The starting design was a helical minibinder of 73 residues, set against a bacterial MIP18 family-like domain-containing protein. All structures and binding outcomes described here were computed, and none was measured.

Target sequence: MSMHAAPPPSPSQSPLATGSQDAAESVIAALRTVYDPEIPVNVYDLGLVYRIAHEGGGAVEIDMTLTAPGCPVASEIVRMVEDAVQAVDGVVSVKVTLVFEPPWDKSRMSEETALELGLL

Starting binder sequence: RNRIFERAFRKIGSLEGLREELRKLGVRIEELKRELREEPLSPGERRSYEDYIEIMEITYDALERFIRRKEAQ

Here is the predicted structure of the unmutated complex.
Amino acid sequence: MSMHAAPPPSPSQSPLATGSQDAAESVIAALRTVYDPEIPVNVYDLGLVYRIAHEGGGAVEIDMTLTAPGCPVASEIVRMVEDAVQAVDGVVSVKVTLVFEPPWDKSRMSEETALELGLL
Amino acid sequence: RNRIFERAFRKIGSLEGLREELRKLGVRIEELKRELREEPLSPGERRSYEDYIEIMEITYDALERFIRRKEAQ
């Protein structure tokens, strides 16, 4: 695992995850319950989650972005993500960090989600 | 597509309520377009705005068609 910020995932790939595979899958499932307030797509499939780290002891760190700078509901989205991940069995603490580099674009969306929206 | 809007219809409970959501979405699209024109955005930020606006316009059109179909029933 790099000591520097890991590069964000390529389009249609899972965010960079460190720690056990099973724990990452449970966190991903929780993230899929959190929906963007304006588009009927969850934050994970929209490609907003850039990094998931679960380093043992139940501490989870999430780097995520927003679709546009200055999102008026940013704090609400962060809280919803924190609550959803905190509810996962074995999670003791959650830290969500908003990151804006690189900027989000639609290619980060899962291919299935893009098809459902009519973009492909 | 229809399943997403069927869930929204059941939650909101009225076509009038869905039309209000459509109106809000339209206002938000215009706000984003204004910001794209007026704000000093990096090339990456411009792409984010353009992509998000595209998705929101597609969502707007799909929701409007859903509402009209329900009104015709």
């Amino acid at each position: 695992m790099s000591m520097h910020a890991a590069p964000p995932p390529s389009p249609s790939q899972s965010p960079l995850a460190t720690g056990s595979q099973d724990a990452a899958e449970s966190v991903i499932a929780a993230l899929r319950t959190v929906y963007d307030p304006e588009i009927p797509v969850n934050v994970y499939d929209l490609g907003l989650v850039y990094r998931i780290a679960h380093e043992g002891g139940g501490a989870v760190e999430i780097d995520m972005t927003l679709t546009a700078p200055g999102c008026p509901v940013a704090s609400e989205i962060v809280r919803m993500v924190e609550d959803a991940v905190q509810a996962v069995d074995g999670v003791v603490s959650v830290k969500v960090t908003l990151v804006f580099e690189p900027p989000w674009d639609k290619s980060r969306m899962s291919e299935e989600t893009a098809l459902e929206l009519g973009l492909l | 597509r229809n399943r997403i809007f069927e869930r929204a219809f059941r939650k909101i409970g009225s076509l009038e309520g869905l039309r209000e959501e459509l109106r809000k979405l339209g206002v938000r699209i215009e706000e984003l377009k204004r910001e794209l024109r007026e704000e000093p955005l990096s090339p990456g930020e411009r792409r984010s705005y353009e992509d998000y606006i595209e998705i929101m316009e597609i969502t707007y059109d799909a929701l409007e068609r859903f509402i009209r179909r329900k009104e015709a029933q």

The binder lay mainly along target loops, presenting its third helix. Binder Tyr49 rested on target Ala68 and Pro69, Tyr52 hydrogen-bonded to target Glu38, and Ile55 packed against target Ile39, Trp104, Met109 and Leu119. Binder Arg47, Asp51 and Glu54 met the target stretch from Trp104 to Lys106. From the second helix, Arg28 formed a salt bridge with target Glu38. Each mutant was made from, and compared with, the best design up to that point, called the reference.

The first mutant carried I4M, in the binder's first helix, where Ile4 had packed against target Pro40. It was predicted to outbind the starting design. Met4 kept Pro40 and also reached target Glu116 and Leu117, probably because a longer, unbranched side chain could span the gap between them. This mutant became the reference.

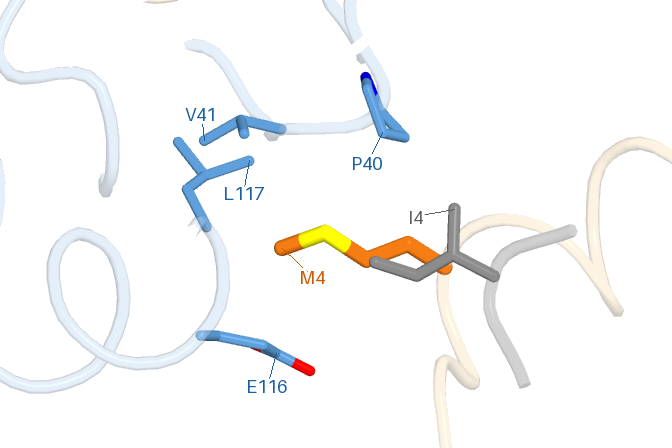
I4M beside target Pro40, Val41, Glu116 and Leu117, with the old side chain gray, the new one orange and target residues blue. Only one of the repeated predictions is pictured each time, with dashes for its possible hydrogen bonds; the text follows the consensus of the predictions, so the two can differ.

R7E and D51P were made together. Binder Arg7 had leaned on target Tyr35, while Asp51 had packed against target Trp104 and Lys106 and hydrogen-bonded to the Lys106 backbone. The pair strongly disfavored binding in the prediction, and no reliable pose emerged. Proline may have distorted the third helix, but the charge reversal at position 7 could also have contributed.

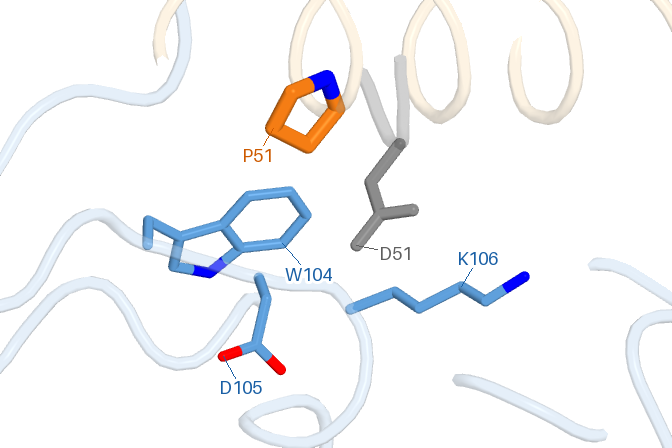
D51P beside target Trp104, Asp105 and Lys106.

R47L replaced a third-helix arginine that had packed against target Asp105 and formed a salt bridge with it. The mutant was computed to be affinity-lowering. Leucine still touched Asp105 but could not pair with its charge, and binder Asp51 lost its packing on target Trp104. A hydrocarbon seemed a poor partner for this acidic spot.

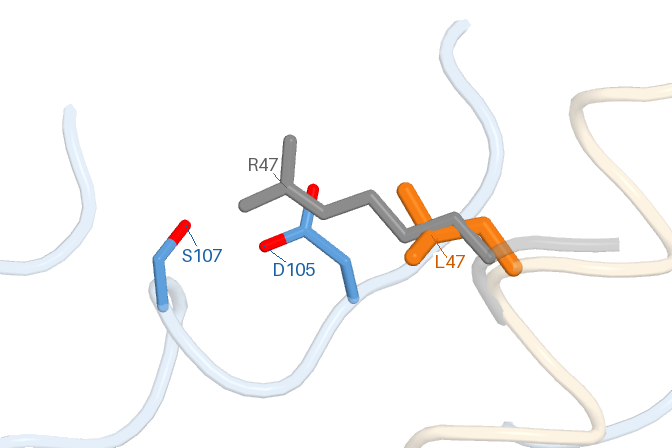
R47L beside target Asp105 and Ser107.

R7L exchanged the first-helix arginine lying on target Tyr35 for leucine. This mutant was predicted to be a weaker binder than the reference. Leu7 found no lasting partner, and nearby Met4 and Phe5 came away from target Leu117 and Pro40, respectively. Arginine's reach may have helped to seat the first helix in this design.

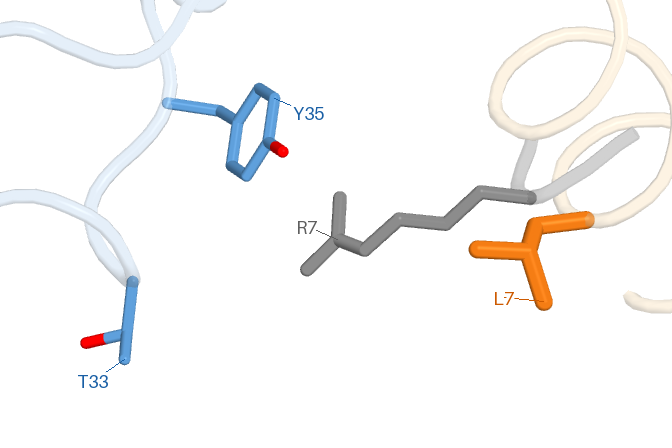
R7L beside target Thr33 and Tyr35.

R47Y put an aromatic ring in place of the arginine paired with target Asp105. The binder with this change underperformed the reference in the prediction. Tyr47 made no persistent contact, and binder Tyr52 lost a hydrogen bond to target Asp36. Since leucine had also fallen short, the positive charge was probably what both substitutes lacked.

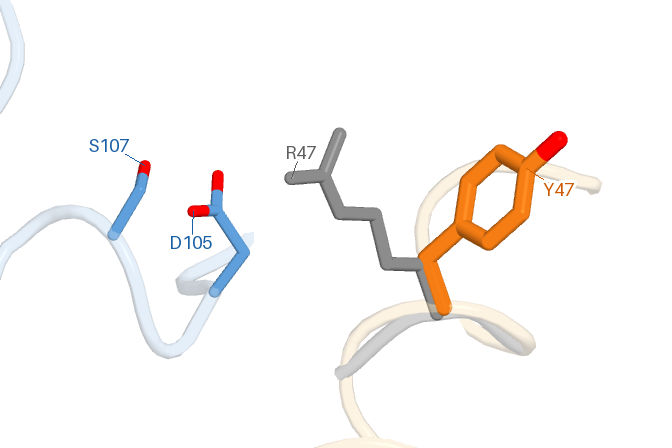
R47Y beside target Asp105 and Ser107.

G44W introduced tryptophan near the start of the third helix, where glycine had only grazed target Pro103. The change was predicted to disfavor binding strongly. Trp44 did pack on Pro103, but binder Asp51 lost its packing against target Trp104. The bulky ring may have propped the helix away from its seat, so that the new contact cost more than it gave.

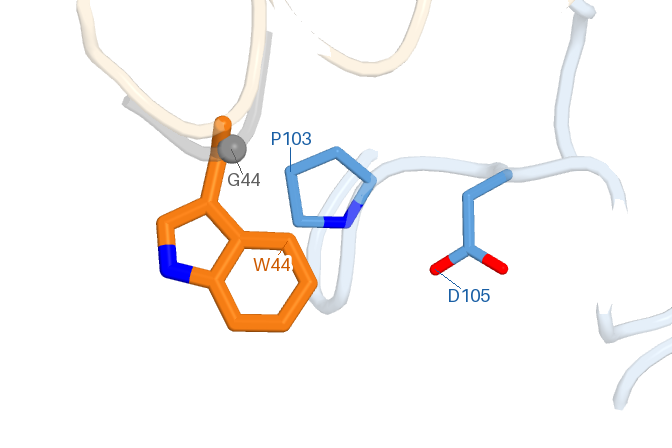
G44W beside target Pro103 and Asp105.

M4A was combined with E35Q. Binder Met4 had spanned target Pro40, Glu116 and Leu117, while Glu35, in the second helix, had brushed target Pro69. The mutant was modelled as affinity-lowering. Ala4 retained only Pro40, Gln35 had no regular partner, and the salt bridge from binder Arg47 to target Asp105 disappeared. Lost reach at position 4 would fit the I4M result, although the two changes were not separated.

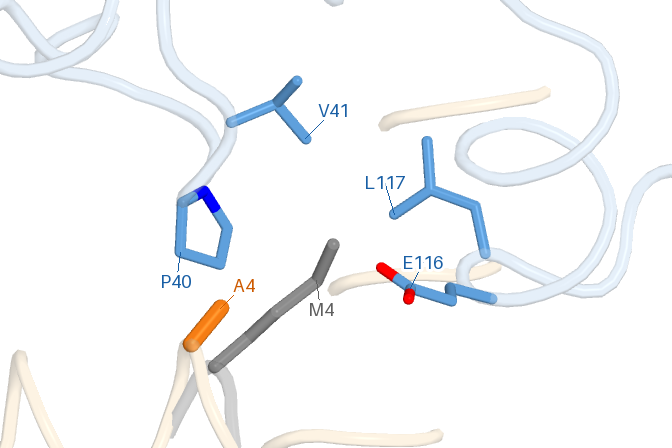
M4A beside target Pro40, Val41, Glu116 and Leu117.

E54D shortened a third-helix glutamate that had formed a salt bridge with target Lys106 and packed on target Leu119. This mutant was expected to bind more weakly than the reference. Aspartate preserved the salt bridge but lost Leu119, and binder Asp51 slipped off target Trp104. Charge alone was apparently insufficient, with glutamate's extra methylene supplying useful reach and packing.

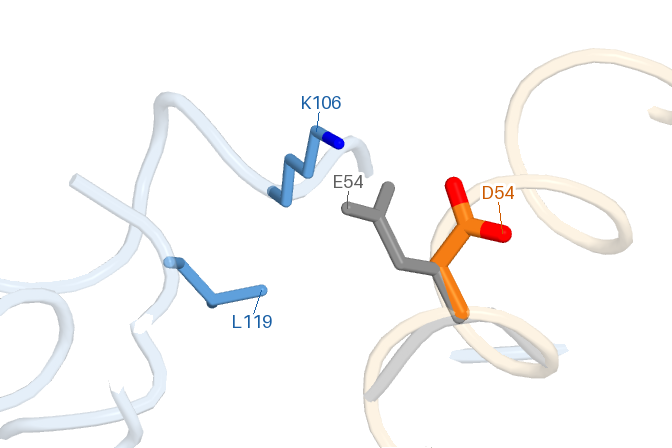
E54D beside target Lys106 and Leu119.

R7L was next paired with D51S, altering the binder's contacts with target Tyr35 and with target Trp104 and Lys106, respectively. The mutant was predicted to underperform the reference by a wide margin. Leu7 again had no stable partner. Ser51 packed on target Trp104 and Asp105 but lacked the hydrogen bond to the Lys106 backbone, and binder Arg47 let go of Asp105. Because R7L alone had cost less, D51S probably added to the loss, even though it removed a negative charge from beside Asp105.

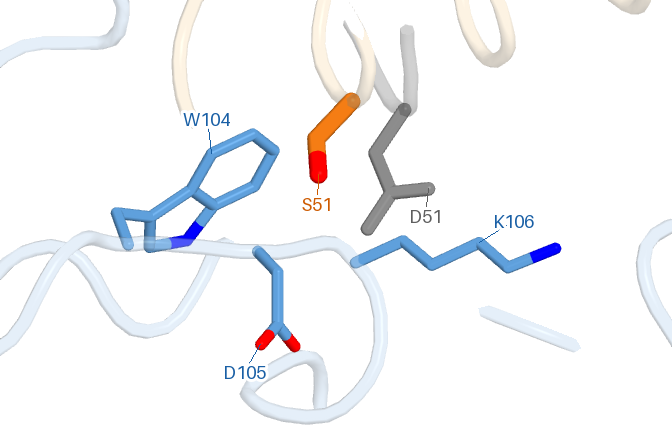
D51S beside target Trp104, Asp105 and Lys106.

M56A trimmed a third-helix methionine that had lain against target Glu38. Its predicted influence on binding was roughly neutral. Ala56 only skimmed target Ile39, and binder Tyr49 lost its hold on target Ala68 and the Pro69 backbone. Binder Tyr52 gained packing on Ile39, which may have compensated. The reference remained the I4M design.

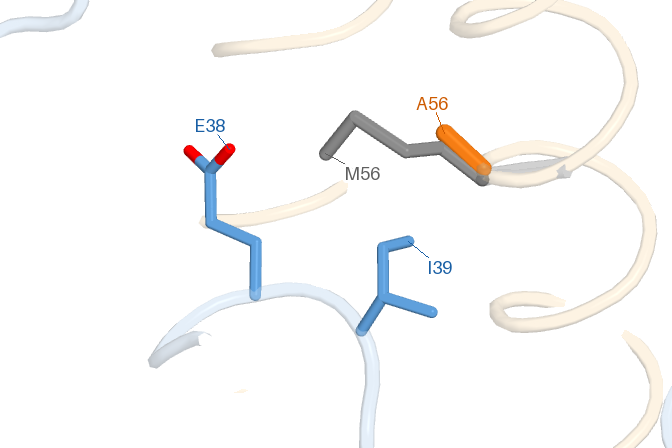
M56A beside target Glu38 and Ile39.

N2Y altered the binder's N-terminal loop, where asparagine had made no consistent contact. The mutant was computed to be affinity-enhancing. Tyr2 had no steady partner either, but the interface shifted around it. Binder Phe5 gained target Leu117, Ser48 packed on target Trp104, and Tyr52 packed on target Asp36. Meanwhile Met4 left Pro40 and Leu117, and Arg7 left Tyr35. The benefit was presumably indirect, arising from how the binder settled. N2Y joined I4M in the reference.

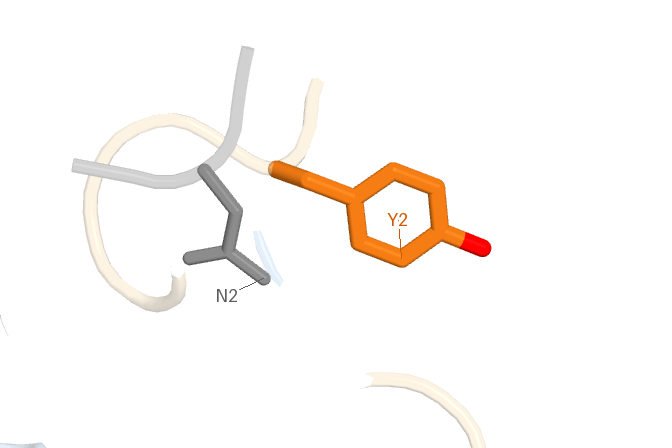
N2Y, with no target residue near enough to be drawn.

E54I substituted a branched hydrocarbon for the glutamate that bridged to target Lys106 and touched target Leu119. This mutant was predicted to be a far weaker binder than the reference. Ile54 could form no salt bridge and scarcely reached Leu119. Binder Asp51 took over the pairing with Lys106, but the packing gained with N2Y was lost. Taken with E54D, this suggested that the position needed both length and negative charge.

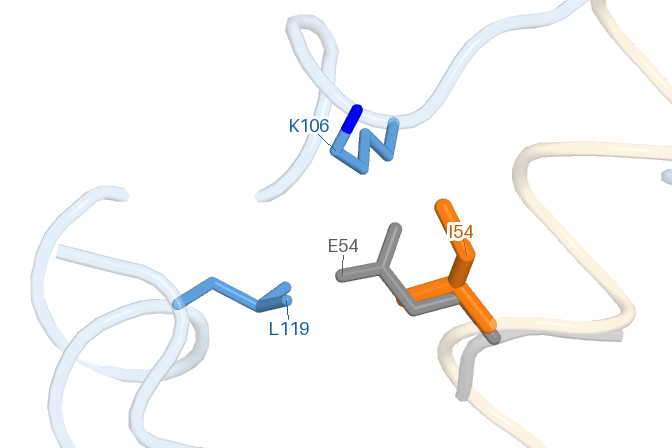
E54I beside target Lys106 and Leu119.

R1P changed the binder's first residue, which had been in glancing contact with target Glu116. The binder with this change fell far below the reference in the prediction. Pro1 touched Glu116 just as lightly, but binder Phe5 lost target Pro40 and Leu117, and Ser48 lost its packing on target Trp104. Removing a positive side chain near Glu116, or stiffening the terminus, may have moved the first helix. The local contact alone did not explain so large an effect.

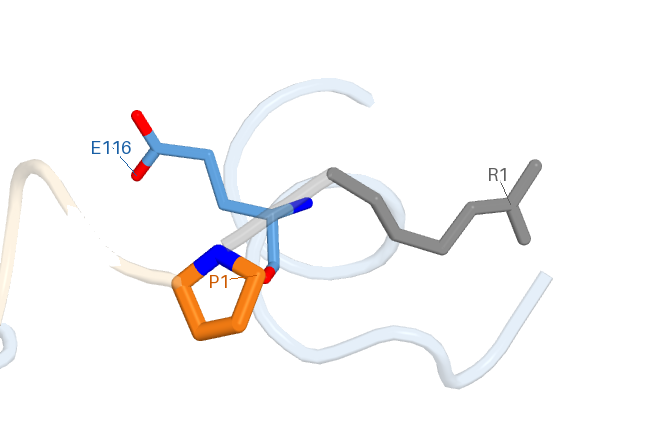
R1P beside target Glu116, with the old binder superimposed on the new pose.

P43E replaced the proline at the start of the third helix, which had no sustained contact with the target. The change had an essentially neutral influence on predicted binding. Glu43 likewise stayed clear of the target, which probably explained the tolerance, although binder Tyr49 gained a hydrogen bond to the backbone of target Pro69. The change was not carried forward.

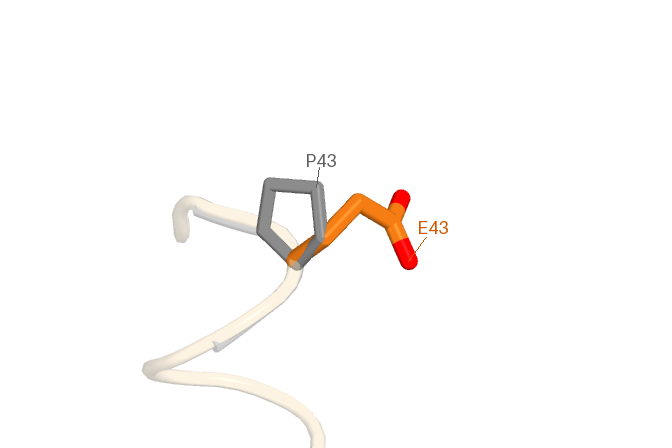
P43E, with no target residue lying within drawing range.

F5L and T59V were made together. Binder Phe5 had packed on target Pro40 and Leu117, while Thr59, in the third helix, had only brushed target Glu38, Ile39 and Pro40. The mutant was modelled as affinity-enhancing. Leu5 kept both of phenylalanine's partners, and Val59 packed against Ile39 and Pro40. The backbones of binder Tyr2 and Met4 now hydrogen-bonded to target Glu116, and Tyr2 packed on Leu117.

Exchanging threonine's hydroxyl for a methyl plausibly suited the nonpolar patch, and the smaller leucine may have let the N-terminus approach more closely. Neither change was tested alone, and both entered the reference.

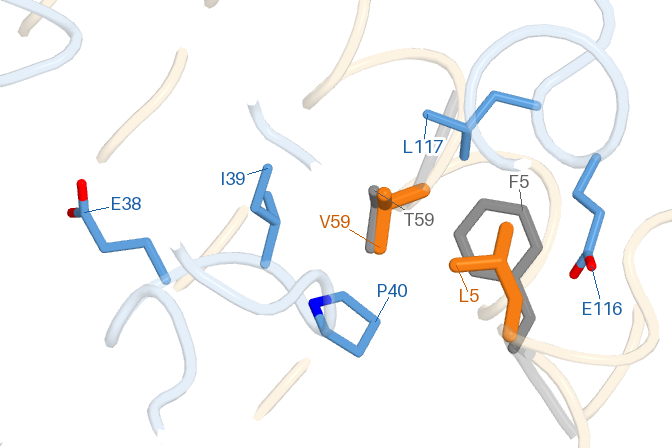
F5L and T59V beside target Glu38, Ile39, Pro40, Glu116 and Leu117.

R1E reversed the charge of the first side chain, which had lightly touched target Glu116 and Gly118. This mutant was predicted to bind more weakly than the reference. Glu1 still grazed Glu116, but binder Tyr2 lost its backbone hydrogen bond to that residue, and Leu5 lost target Pro40 and Leu117. Like R1P, the change removed arginine and loosened position 5, suggesting that a positive side chain helped to hold the terminus near the acidic Glu116.

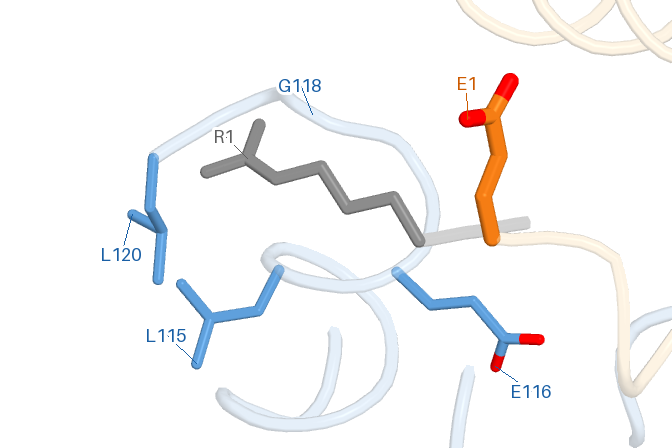
R1E beside target Leu115, Glu116, Gly118 and Leu120.

M56A was then made in the newer reference, where binder Met56 still lay against target Glu38. This time the mutant was predicted to underperform. Ala56 again hardly reached target Ile39. Binder Tyr2 and Tyr49 lost their hydrogen bonds to the backbones of target Glu116 and Pro69, respectively, and Ser48 lost its packing on target Trp104. Methionine's support apparently mattered more in this setting, so tolerance in one design did not transfer to another.

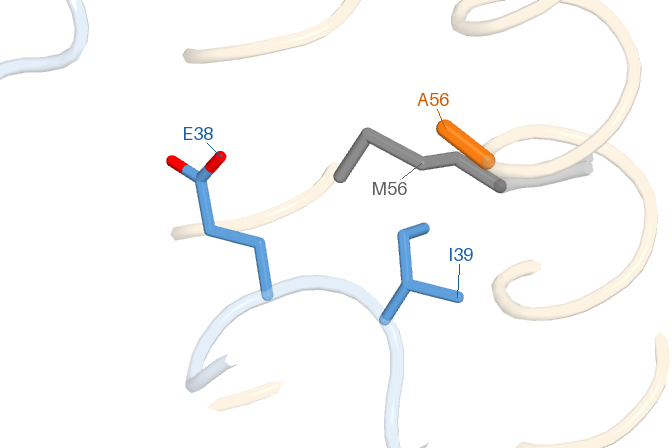
M56A beside target Glu38 and Ile39.

The best design overall carried N2Y, I4M, F5L and T59V. It was predicted to bind far better than the starting design, and its interface was modelled with confidence.

Final binder sequence: RYRMLERAFRKIGSLEGLREELRKLGVRIEELKRELREEPLSPGERRSYEDYIEIMEIVYDALERFIRRKEAQ

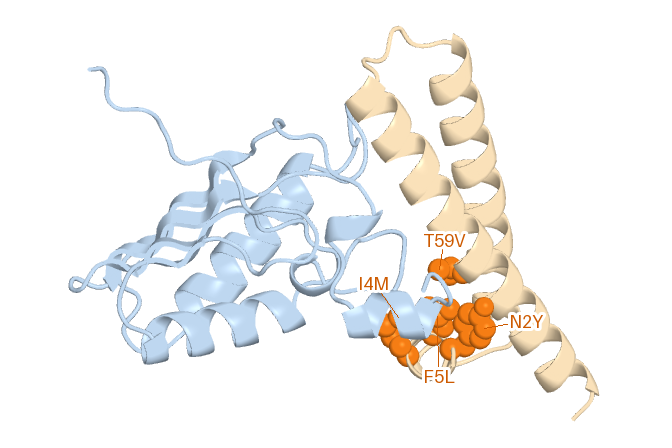
The whole final complex, with the target pale blue, the binder pale orange and the side chains that differ from the start shown as orange spheres.

Against this target, the predictions favored nonpolar packing around target Ile39, Pro40 and Leu117. A long, flexible methionine suited binder position 4, and leucine at 5 with valine at 59 did well as a pair. Tyrosine was favored at 2, where the backbone ultimately hydrogen-bonded to target Glu116. The third helix carried most of the remaining interface through Ser48, Tyr49, Tyr52, Ile55 and Ile58, although these were never varied.

At the charged sites, the predictions favored keeping binder Arg1 near target Glu116, Arg47 against target Asp105, Asp51 at the backbone of target Lys106, and a full-length glutamate at 54 to reach both Lys106 and Leu119. Arg7 and Met56 were also best retained, while position 43 tolerated glutamate. The predictions argued against a bulky ring at 44, proline at the N-terminus or probably within the third helix, and uncharged replacements at 47 or 54, even where the new side chain could still touch the target.